# Shaping a nanobody against a fungal HD/PDEase domain protein

The target, an HD/PDEase domain-containing protein from Dikarya: MSSTTNDPIAEHGWTAVPLDPEAIFQGKPYLYEPGPILVKDIHFPSEDPIVAKAQQFAKEHLPPQTYNHSMRVFYWATAILHQQFPTHAAHLSPSTLALTALLHDIGTAAAFLTTTHLSFEFHGAITALHLLTPPTPTTSTTTSPTPLGSPPAPQAAQAAQAQAEAVCEAIIRHQDLGTRGSITFLGQLVQLATVYDNLGARPYLVHGATRDDVNGVFPRGGWGGCFAATIRREVGAKPWVHSTLLGGPGGEGFANAVEGNLLMAAYP

The starting nanobody: EVQLQASGGGLVQAGGSLRLSCAASRSILSTYSSGWYRQAPGKQRELVASISSGGILFYPDSVKGRFAISRDNAENTVYLQMNSLKPEDTAVYYCNTERGGVFVFWGQGTQVTVSS

Backbone model:
């Protein structure tokens, strides 16, 4: 057998998978029984300049509850990735996953939510793409993006186009929940993690000790109420938005389901 | 919106049987997956049985051969038959249903106590 080669497409999760999670799990609750993985056992890639840039942007714009949710999503996704999908875990960039988790709800920030006609996840994806691949500035002491031999400043950090597009695609699709068609692996992984945190979906995918630890490090602070209020505010201001698909006419069913998350009810 | 009502808990002697019911407020069970979970004091909530939308059954080893999940779409009800009960089966039992990760509903718990 020849040695394994890197696959840039696998690195950013550009693999088609079913949108329906029952199909991915073959009708089972999981492919492999989850074990405990703690926050201390998972490396968050904050040393990557593009991740540091995105983390600073998320902290600047997101309220504490939404920032903590985004961090929990990274840890849920990492646990699910390694325990259910070891082939993908061998190749998927932790930085790509962290960028997606950090930025997936950026469109819900007060600065963005109602200052656009776009659905929050679509505007959030556009914002993420611009953040990760900014246009070359025409100002400063340089006329090029990065002088040869200079390390980029954190605010000047950029993602490769394939990475930035993978993050953008996953953010666009993260509330495109359903049972028909395909999605990227990164997109499916982020959906599994976000619905786990928001709705308590597929509660068996994450071991209870992991759930306790991640919620302990990144407290919810009333996340269910916070997110439900955000959904209601967006739908009230923008009654065409994608969230209306998720809970019937007017989208109220989705907000109610978020508030009814009994899996997470005991966590402060 | 779907409401789930779990019932059938109670006190039973070791070796006995109980049947739990999870009644759905609407006719959804033919397109949803359903599960039973339990949580003992000081322990994590754990899966004890599931049935997929297509009827695929799953049991963890701790209850396999003793517990059986079923559903009756005409009654909008999911059942958990628990046989050969042990004191370590003592817990609050919860049901849920879900489809595509969007429609996730939980029932209130029902207490099962198995005396030695």
């Amino acid at each position: 057998m020849s040695s394994t080669t890197n696959d840039p497409i696998a690195e950013h999760g550009w693999t088609a998978v079913p949108l329906d999670p029952e199909a991915i799990f073959q009708g089972k609750p999981y492919l492999y029984e989850p074990g405990p993985i703690l926050v201390k056992d998972i490396h968050f890639p904050s040393e990557d300049p593009i991740v540091a840039k995105a983390q600073q942007f998320a902290k600047e714009h997101l309220p504490p509850q939404t920032y903590n949710h985004s961090m929990r999503v990274f840890y849920w996704a990492t646990a699910i990735l390694h325990q259910q999908f070891p082939t993908h875990a061998a190749h998927l960039s932790p930085s790509t996953l962290a960028l997606t988790a950090l930025l997936h709800d950026i469109g819900t920030a007060a600065a963005f939510l109602t200052t656009t006609h776009l659905s929050f996840e679509f505007h959030g994806a556009i914002t993420a793409l611009h953040l990760l691949t900014p246009p070359t500035p025409t100002t400063s002491t340089t006329t090029s993006p990065t002088p040869l031999g200079s390390p980029p400043a954190p605010q000047a950090a950029q993602a490769a186009q394939a990475q930035a597009e993978a993050v953008c695609e996953a953010i666009i699709r993260h509330q495109d929940l359903g049972t028909r068609g395909s999605i990227t692996f990164l997109g499916q992984l982020v959906q599994l993690a976000t619905v786990y945190d928001n709705l308590g979906a597929r509660p068996y995918l994450v071991h209870g000790a992991t759930r306790d630890d991640v919620n302990g490090v990144f407290p919810r602070g009333g996340w269910g109420g916070c997110f439900a209020a955000t959904i209601r505010r967006e739908v009230g201001a923008k009654p065409w938005v994608h969230s209306t698909l998720l809970g019937g006419p007017g989208g109220e069913g989705f907000a109610n389901a978020v508030e009814g998350n009994l899996l997470m009810a005991a966590y402060p | 919106e779907v409401q789930l009502q779990a019932s059938g808990g109670g006190l039973v002697q070791a070796g006995g049987s109980l049947r739990l019911s999870c009644a759905a407020s609407r006719s959804i069970l033919s397109t949803y997956s359903s599960g039973w979970y339990r949580q003992a004091p000081g322990k994590q909530r754990e899966l004890v049985a599931s049935i997929s939308s297509g009827g695929i059954l799953f049991y963890p080893d701790s209850v396999k051969g003793r517990f059986a999940i079923s559903r009756d779409n005409a009654e909008n009800t999911v059942y958990l038959q628990m046989n050969s009960l042990k004191p370590e089966d003592t817990a609050v039992y919860y049901c849920n249903t879900e489809r595509g990760g969007v429609f996730v509903f939980w029932g209130q718990g029902t207490q099962v106590t198995v005396s030695s």

The site spans several loops and helices of the target. The binder's CDR2 meets the stretch from target Glu22 to Tyr30, while CDR3 lies against target Leu177, Leu199, Ala201, Arg202 and Leu246. The framework also takes part: binder Tyr37, Leu47 and Trp106 gather around target Pro203 and Tyr204, and binder Gln44 hydrogen-bonds to target Asp212.

All structures and outcomes here are computed rather than measured, with each effect judged by comparing predicted interfaces. Each candidate is built on the best design so far, called the template, and every change is in the binder. Numbering is sequential along each chain and follows no antibody scheme.

## 1. Gly101→Ile

Gly101 in CDR3 lightly touches target Leu177, Val195, Leu199 and Ala201. What does isoleucine do here?

Computed binding goes down sharply, and the template stays. The candidate cannot be placed reliably on the target. Isoleucine branches close to the backbone, so it may strain a loop shape that glycine allows.

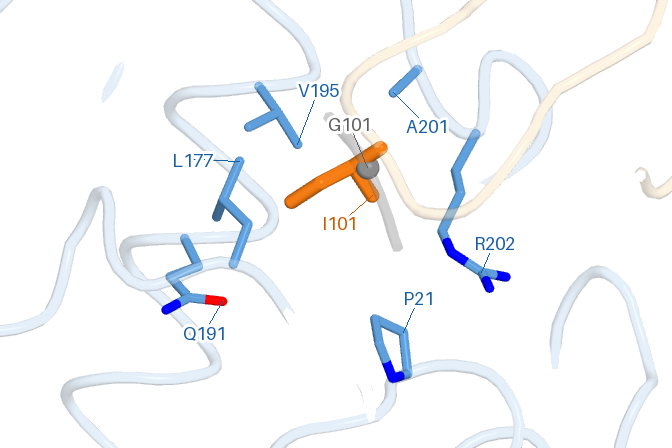
Gly101→Ile with target Pro21, Leu177, Val195 and Ala201, showing the old side chain in gray, the new one in orange and target residues in blue. Throughout, dashed lines are the polar contacts of just the one model drawn; some don't hold up in repeat predictions, and the text doesn't count them.

## 2. Gly54→Lys

Gly54 in CDR2 has no lasting contact with the target. How does lysine fare in its place?

It is predicted to improve binding, and this candidate becomes the template. Lys54 only grazes target Glu22, but opposite charges attract without close packing, which may explain the gain.

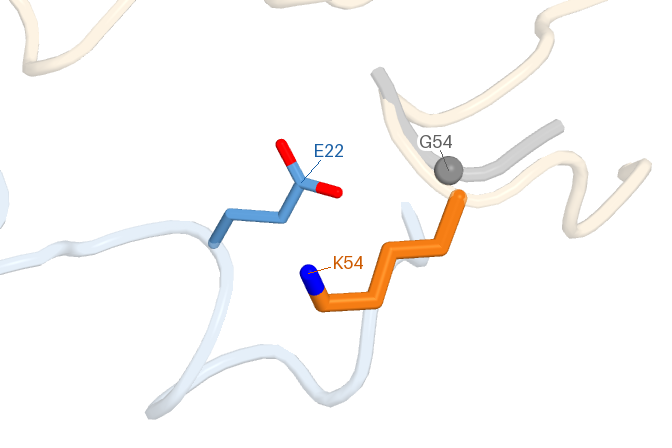
Gly54→Lys with target Glu22.

## 3. Gly100→Ser

Gly100 in CDR3 brushes target Leu177 and Gly178. What follows from adding serine's small polar side chain?

Predicted affinity is about the same, so the template keeps glycine. Serine adds faint contacts with target Asp20, Pro21 and Thr179, apparently fitting without gripping anything.

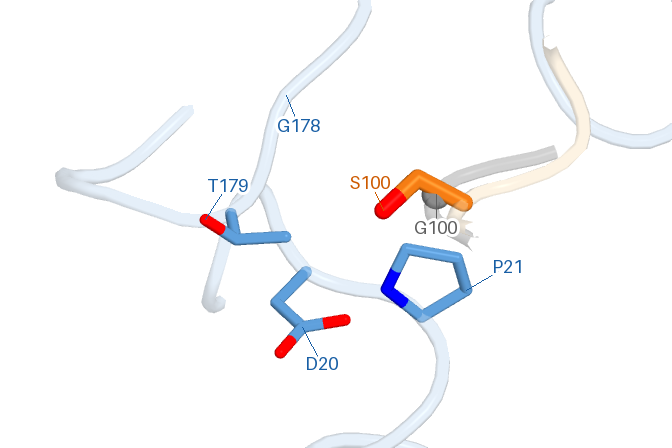
Gly100→Ser with target Asp20, Pro21, Gly178 and Thr179.

## 4. Ile56→Thr

Ile56 in CDR2 rests against target Gly27. How does the smaller, more polar threonine compare?

Computed binding is essentially unchanged, and Ile56 stays. Threonine rests on the same glycine. Both side chains branch at the beta carbon, and that shape may be all this contact needs.

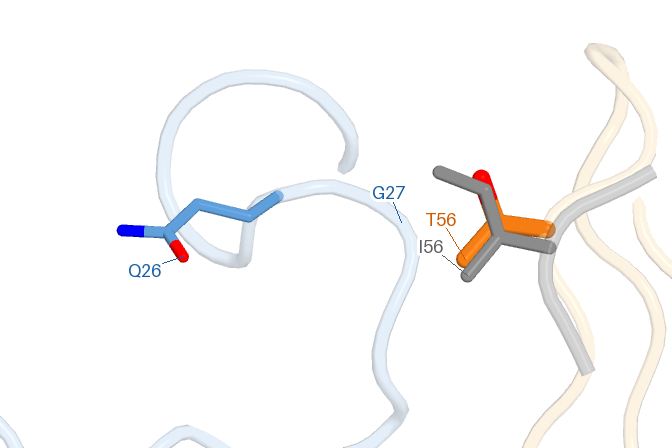
Ile56→Thr with target Gln26 and Gly27.

## 5. Ser53→Asn

Ser53 in CDR2 hydrogen-bonds to target Glu22 through both backbone and side chain. What happens with asparagine, another hydrogen-bond donor?

The change is computed to be unfavorable and is dropped. Asn53 loses those bonds and only skims the glutamate. Binder Ser33 now bonds to it, and binder Val104 meets target Leu199, without making up the loss. Serine's short reach probably lets backbone and hydroxyl engage together.

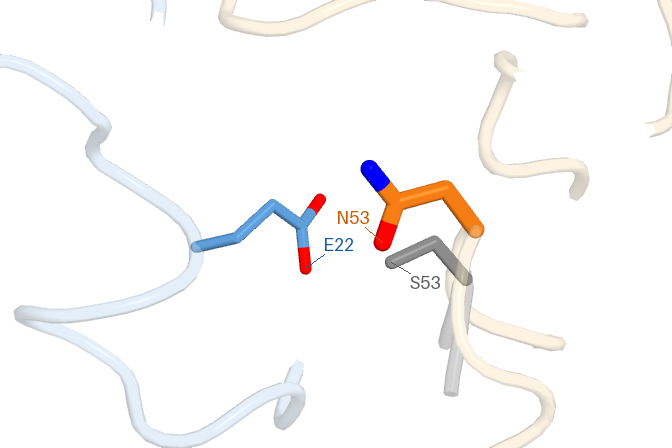
Ser53→Asn with target Glu22.

## 6. Arg26→Tyr, Ser53→Gln, Phe58→Leu and Gly100→Leu

Arg26 in CDR1 lies against target Gly250, and Ser53 bonds to target Glu22. Phe58 in CDR2 covers target Pro29 and Tyr30, while Gly100 brushes target Leu177 and Gly178. What comes of replacing all four?

Predicted affinity is far lower, and the template stands. No dependable bound arrangement emerges. Losing Ser53 is a plausible contributor, given candidate 5, but the four effects cannot be separated.

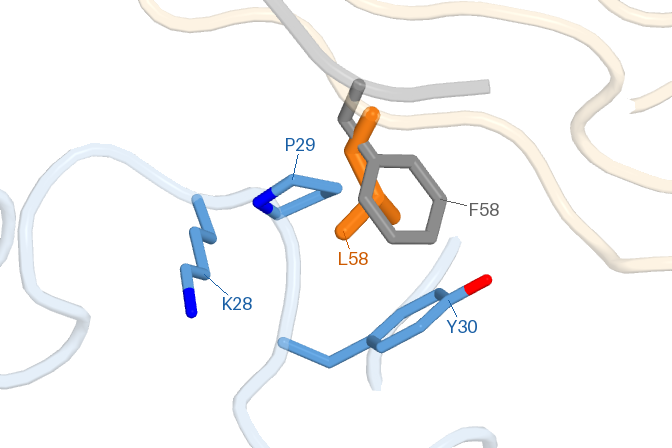
Phe58→Leu with target Lys28, Pro29 and Tyr30.

## 7. Glu98→Trp

Glu98 in CDR3 leans on target Arg202 and hydrogen-bonds to its backbone. What does a large aromatic side chain do here?

It is predicted to impair binding severely, so Glu98 stays. The modelled complex is too uncertain to show contacts. Tryptophan cannot accept a hydrogen bond as a carboxylate does, and it may also be too bulky for this spot.

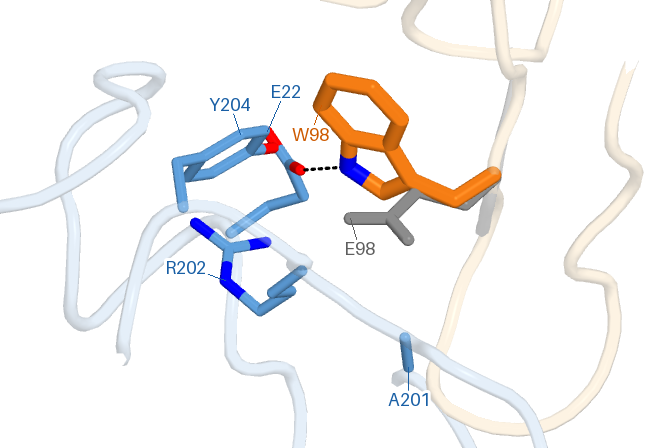
Glu98→Trp with target Glu22, Ala201, Arg202 and Tyr204.

## 8. Ser33→Thr, Lys54→Ser, Ile56→Asn and Gly100→Leu

Ser33 in CDR1 and Lys54 both graze target Glu22, Ile56 rests on target Gly27, and Gly100 lightly meets target Leu177 and Gly178. How do these changes fare together?

Computed binding goes down steeply, and none is kept. Leu100 settles against target Gly178 and Thr179, while binder Val102 and Phe103 gain contact with target Leu199 and Leu246, respectively. However, Thr33 loses touch with the target, Asn56 hardly reaches target Gly27, and binder Ser53 loses its backbone bond to target Glu22. Loosening around CDR2 may outweigh the added CDR3 packing, though no single change can be blamed.

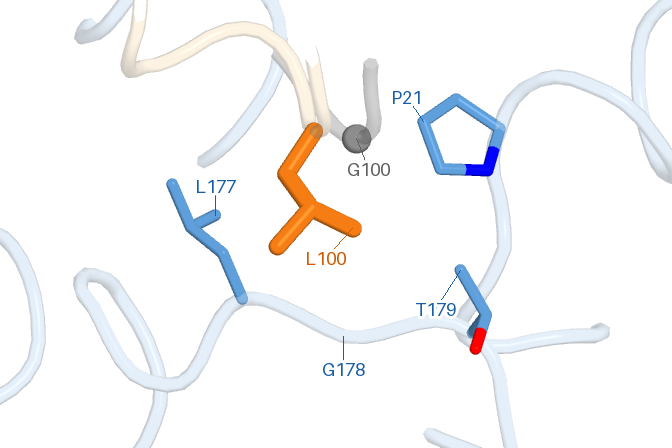
Gly100→Leu with target Pro21, Leu177, Gly178 and Thr179.

## 9. Gly101→Phe

In this template, Gly101 makes faint contact with target Val195, Leu199 and Ala201. What is the effect of a phenyl ring?

Predicted affinity is lower, and the template is unchanged. Phe101 presses against target Pro21, Leu192, Val195, Ala201 and Arg202, so contacts alone do not explain the loss. Fitting the rigid ring there may cost the loop more than the packing returns.

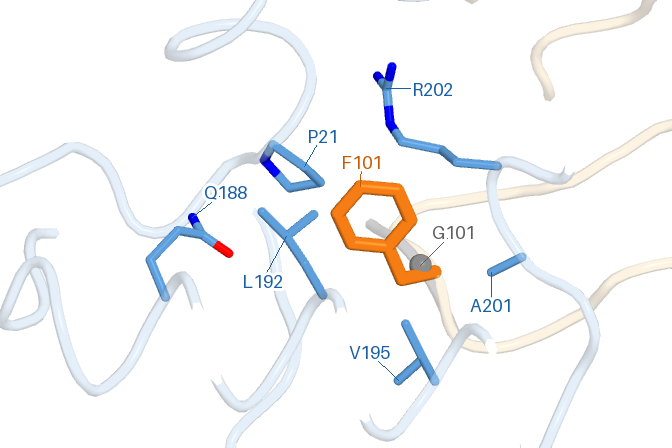
Gly101→Phe with target Pro21, Leu192, Val195, Ala201 and Arg202.

## 10. Phe58→His, Arg99→Asn, Gly100→Ser and Val102→Arg

Phe58 covers target Pro29 and Tyr30. In CDR3, Arg99 and Gly100 skim the target loop from Leu177 to Thr179, and Val102 sits against target Leu177 and Leu246. What does this combination do?

It is computed to be favorable, and all four changes enter the template. His58 keeps the ring packing and adds a hydrogen bond to target Tyr30. Arg102 lies along target Pro21, Leu177 and Val195, bonding to target Gln191 and the backbone of Leu177 and Gly178. Asn99 makes no stable contact and Ser100 only light ones, while binder Phe103 gains packing against target Leu199 and Phe254.

Arginine's long stem and hydrogen-donating tip seem suited to a nonpolar patch edged with backbone carbonyls. Still, its contribution is not isolated from the others.

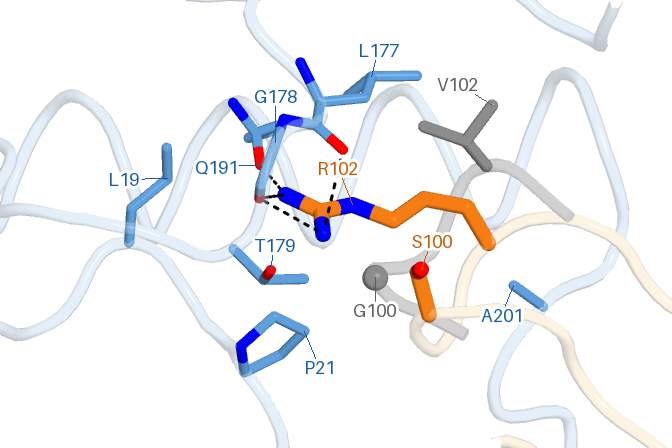
Val102→Arg and Gly100→Ser with target Pro21, Leu177, Gly178, Thr179 and Gln191.

## 11. Ser53→Tyr

Ser53 still holds target Glu22 through backbone and side chain. How does tyrosine, with its hydroxyl on a ring, compare?

Computed binding goes down by a wide margin, and serine stays. Tyr53 lies against the glutamate without hydrogen-bonding, and binder Gln44 loses a bond to target Arg211. As with asparagine, the larger side chain probably spoils a close polar fit.

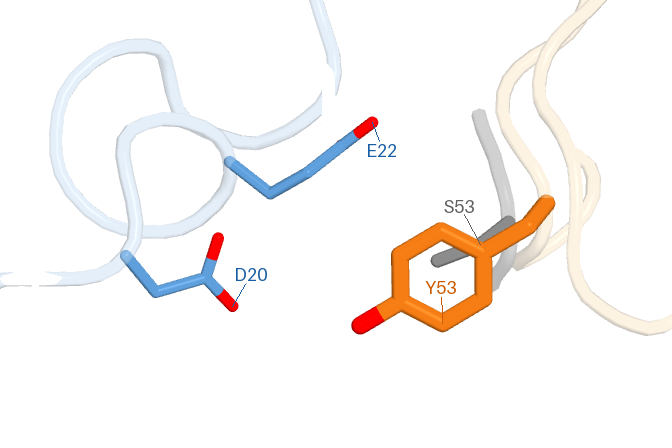
Ser53→Tyr with target Asp20 and Glu22.

## 12. Ile56→Asn

Ile56 rests on target Gly27. What does asparagine do here as the only change?

It is predicted to impair binding and is not kept. Asn56 only brushes target Gln26 and Gly27. Binder Gln44 loses its bond to target Arg211, and binder Arg102 its bond to the backbone of target Gly178. Since threonine is tolerated, a beta-branched shape may help seat this edge of the interface.

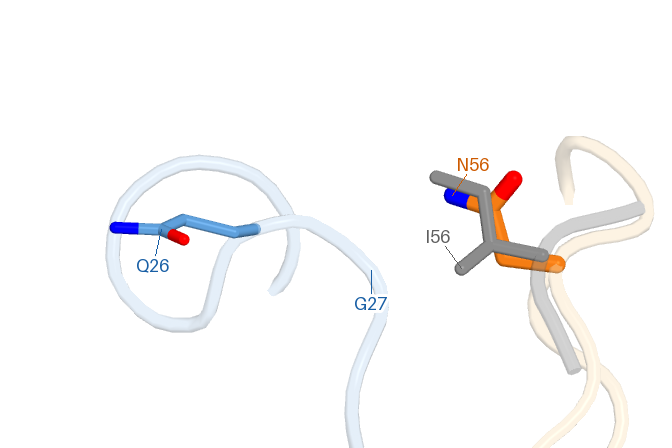
Ile56→Asn with target Gln26 and Gly27.

## 13. Gly101→Leu

Gly101, now between binder Ser100 and Arg102, grazes target Val195, Ala201 and Arg202. What happens with leucine?

Computed binding goes up sharply, and this candidate becomes the template. Leu101 meets a different patch, target Leu177 and Leu246, which binder Val102 covers in earlier templates. Binder Phe103 also gains contact with target Gly253.

The changes in candidate 10 may have freed this hydrophobic patch for position 101. Isoleucine and phenylalanine appear only in the earlier loop, so their contrast with leucine could reflect the neighbors, side-chain shape or both.

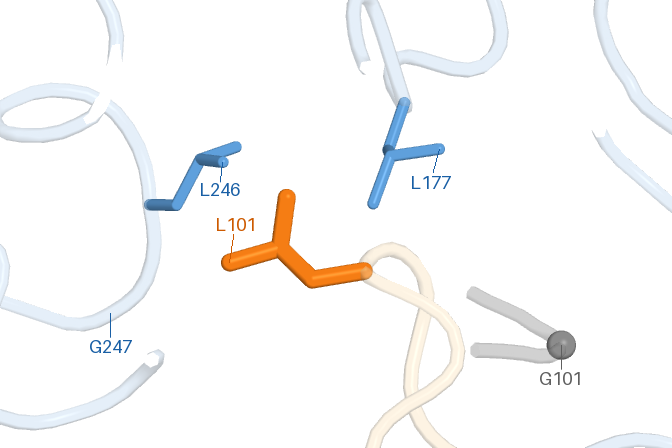
Gly101→Leu with target Leu177, Leu246 and Gly247, the old binder laid onto the new pose.

## 14. Ser52→Lys, Ser100→Gln, Leu101→Val and Phe103→Gln

Ser52 in CDR2 sits against target Gly27, and Ser100 skims target Leu177 and Thr179. Leu101 covers target Leu177 and Leu246, while Phe103 nestles among target Leu199, Gly247, Gly253, Phe254 and Ala257. How does this set fare?

Predicted affinity is much lower, and the template holds. The candidate finds no convincing position on the target. Shortening Leu101 and making position 103 polar could both remove hydrophobic packing, although neither is tested alone.

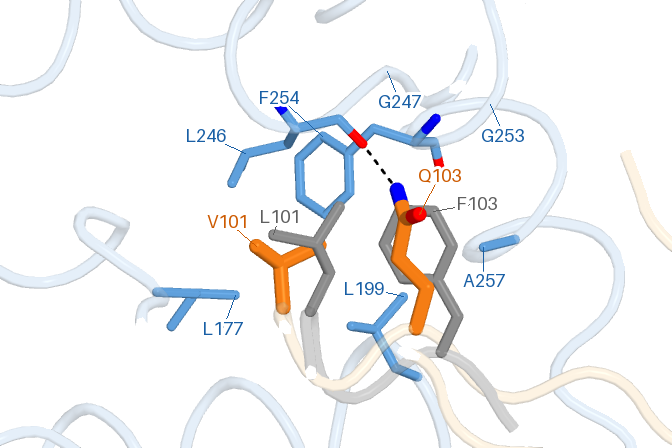
Phe103→Gln and Leu101→Val with target Leu177, Leu199, Leu246, Phe254 and Ala257.

## 15. Ser52→Asp

Ser52 lies against target Gly27. What does a negative charge do here?

Computed binding stays about level, and serine is retained. Asp52 keeps that contact and also presses against target Glu22. The extra packing may offset the repulsion between like charges.

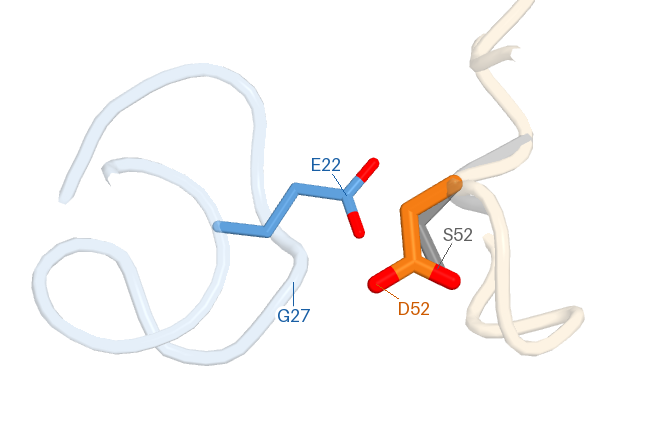
Ser52→Asp with target Glu22 and Gly27.

## What this target wants from a binder

The best design is candidate 13, whose predicted affinity is far higher than the starting nanobody's. It carries Gly54→Lys, Phe58→His, Arg99→Asn, Gly100→Ser, Gly101→Leu and Val102→Arg, and its interface is modelled with confidence.

Its sequence: EVQLQASGGGLVQAGGSLRLSCAASRSILSTYSSGWYRQAPGKQRELVASISSKGILHYPDSVKGRFAISRDNAENTVYLQMNSLKPEDTAVYYCNTENSLRFVFWGQGTQVTVSS

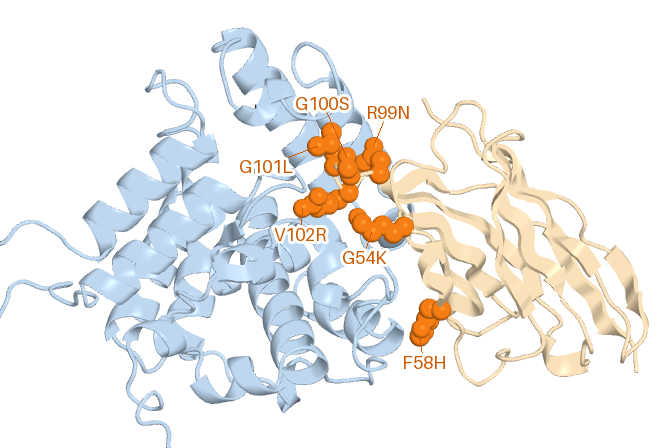
The whole final complex, with the target pale blue, the binder pale orange and side chains that differ from the start as orange spheres.

In CDR2, the predictions favor a small serine at 53 to hydrogen-bond with target Glu22, a lysine beside it at 54, and a beta-branched residue at 56 against target Gly27. The best design also has a hydrogen-bonding ring at 58, over target Pro29 and Tyr30.

In CDR3, they favor glutamate at 98 for the backbone of target Arg202, leucine at 101 for target Leu177 and Leu246, arginine at 102 for target Gln191 and nearby backbone, and phenylalanine at 103 for the surface around target Leu199 and Phe254. Support for binder His58, Arg102 and Phe103 comes only from contacts and combined changes. Framework residues Tyr37, Gln44, Leu47 and Trp106 complete the interface, with no alternatives tested.

The predictions argue against larger residues at 53, asparagine at 56 and tryptophan at 98. They also discourage adding hydrophobic bulk at 101 without regard to its shape and the loop around it.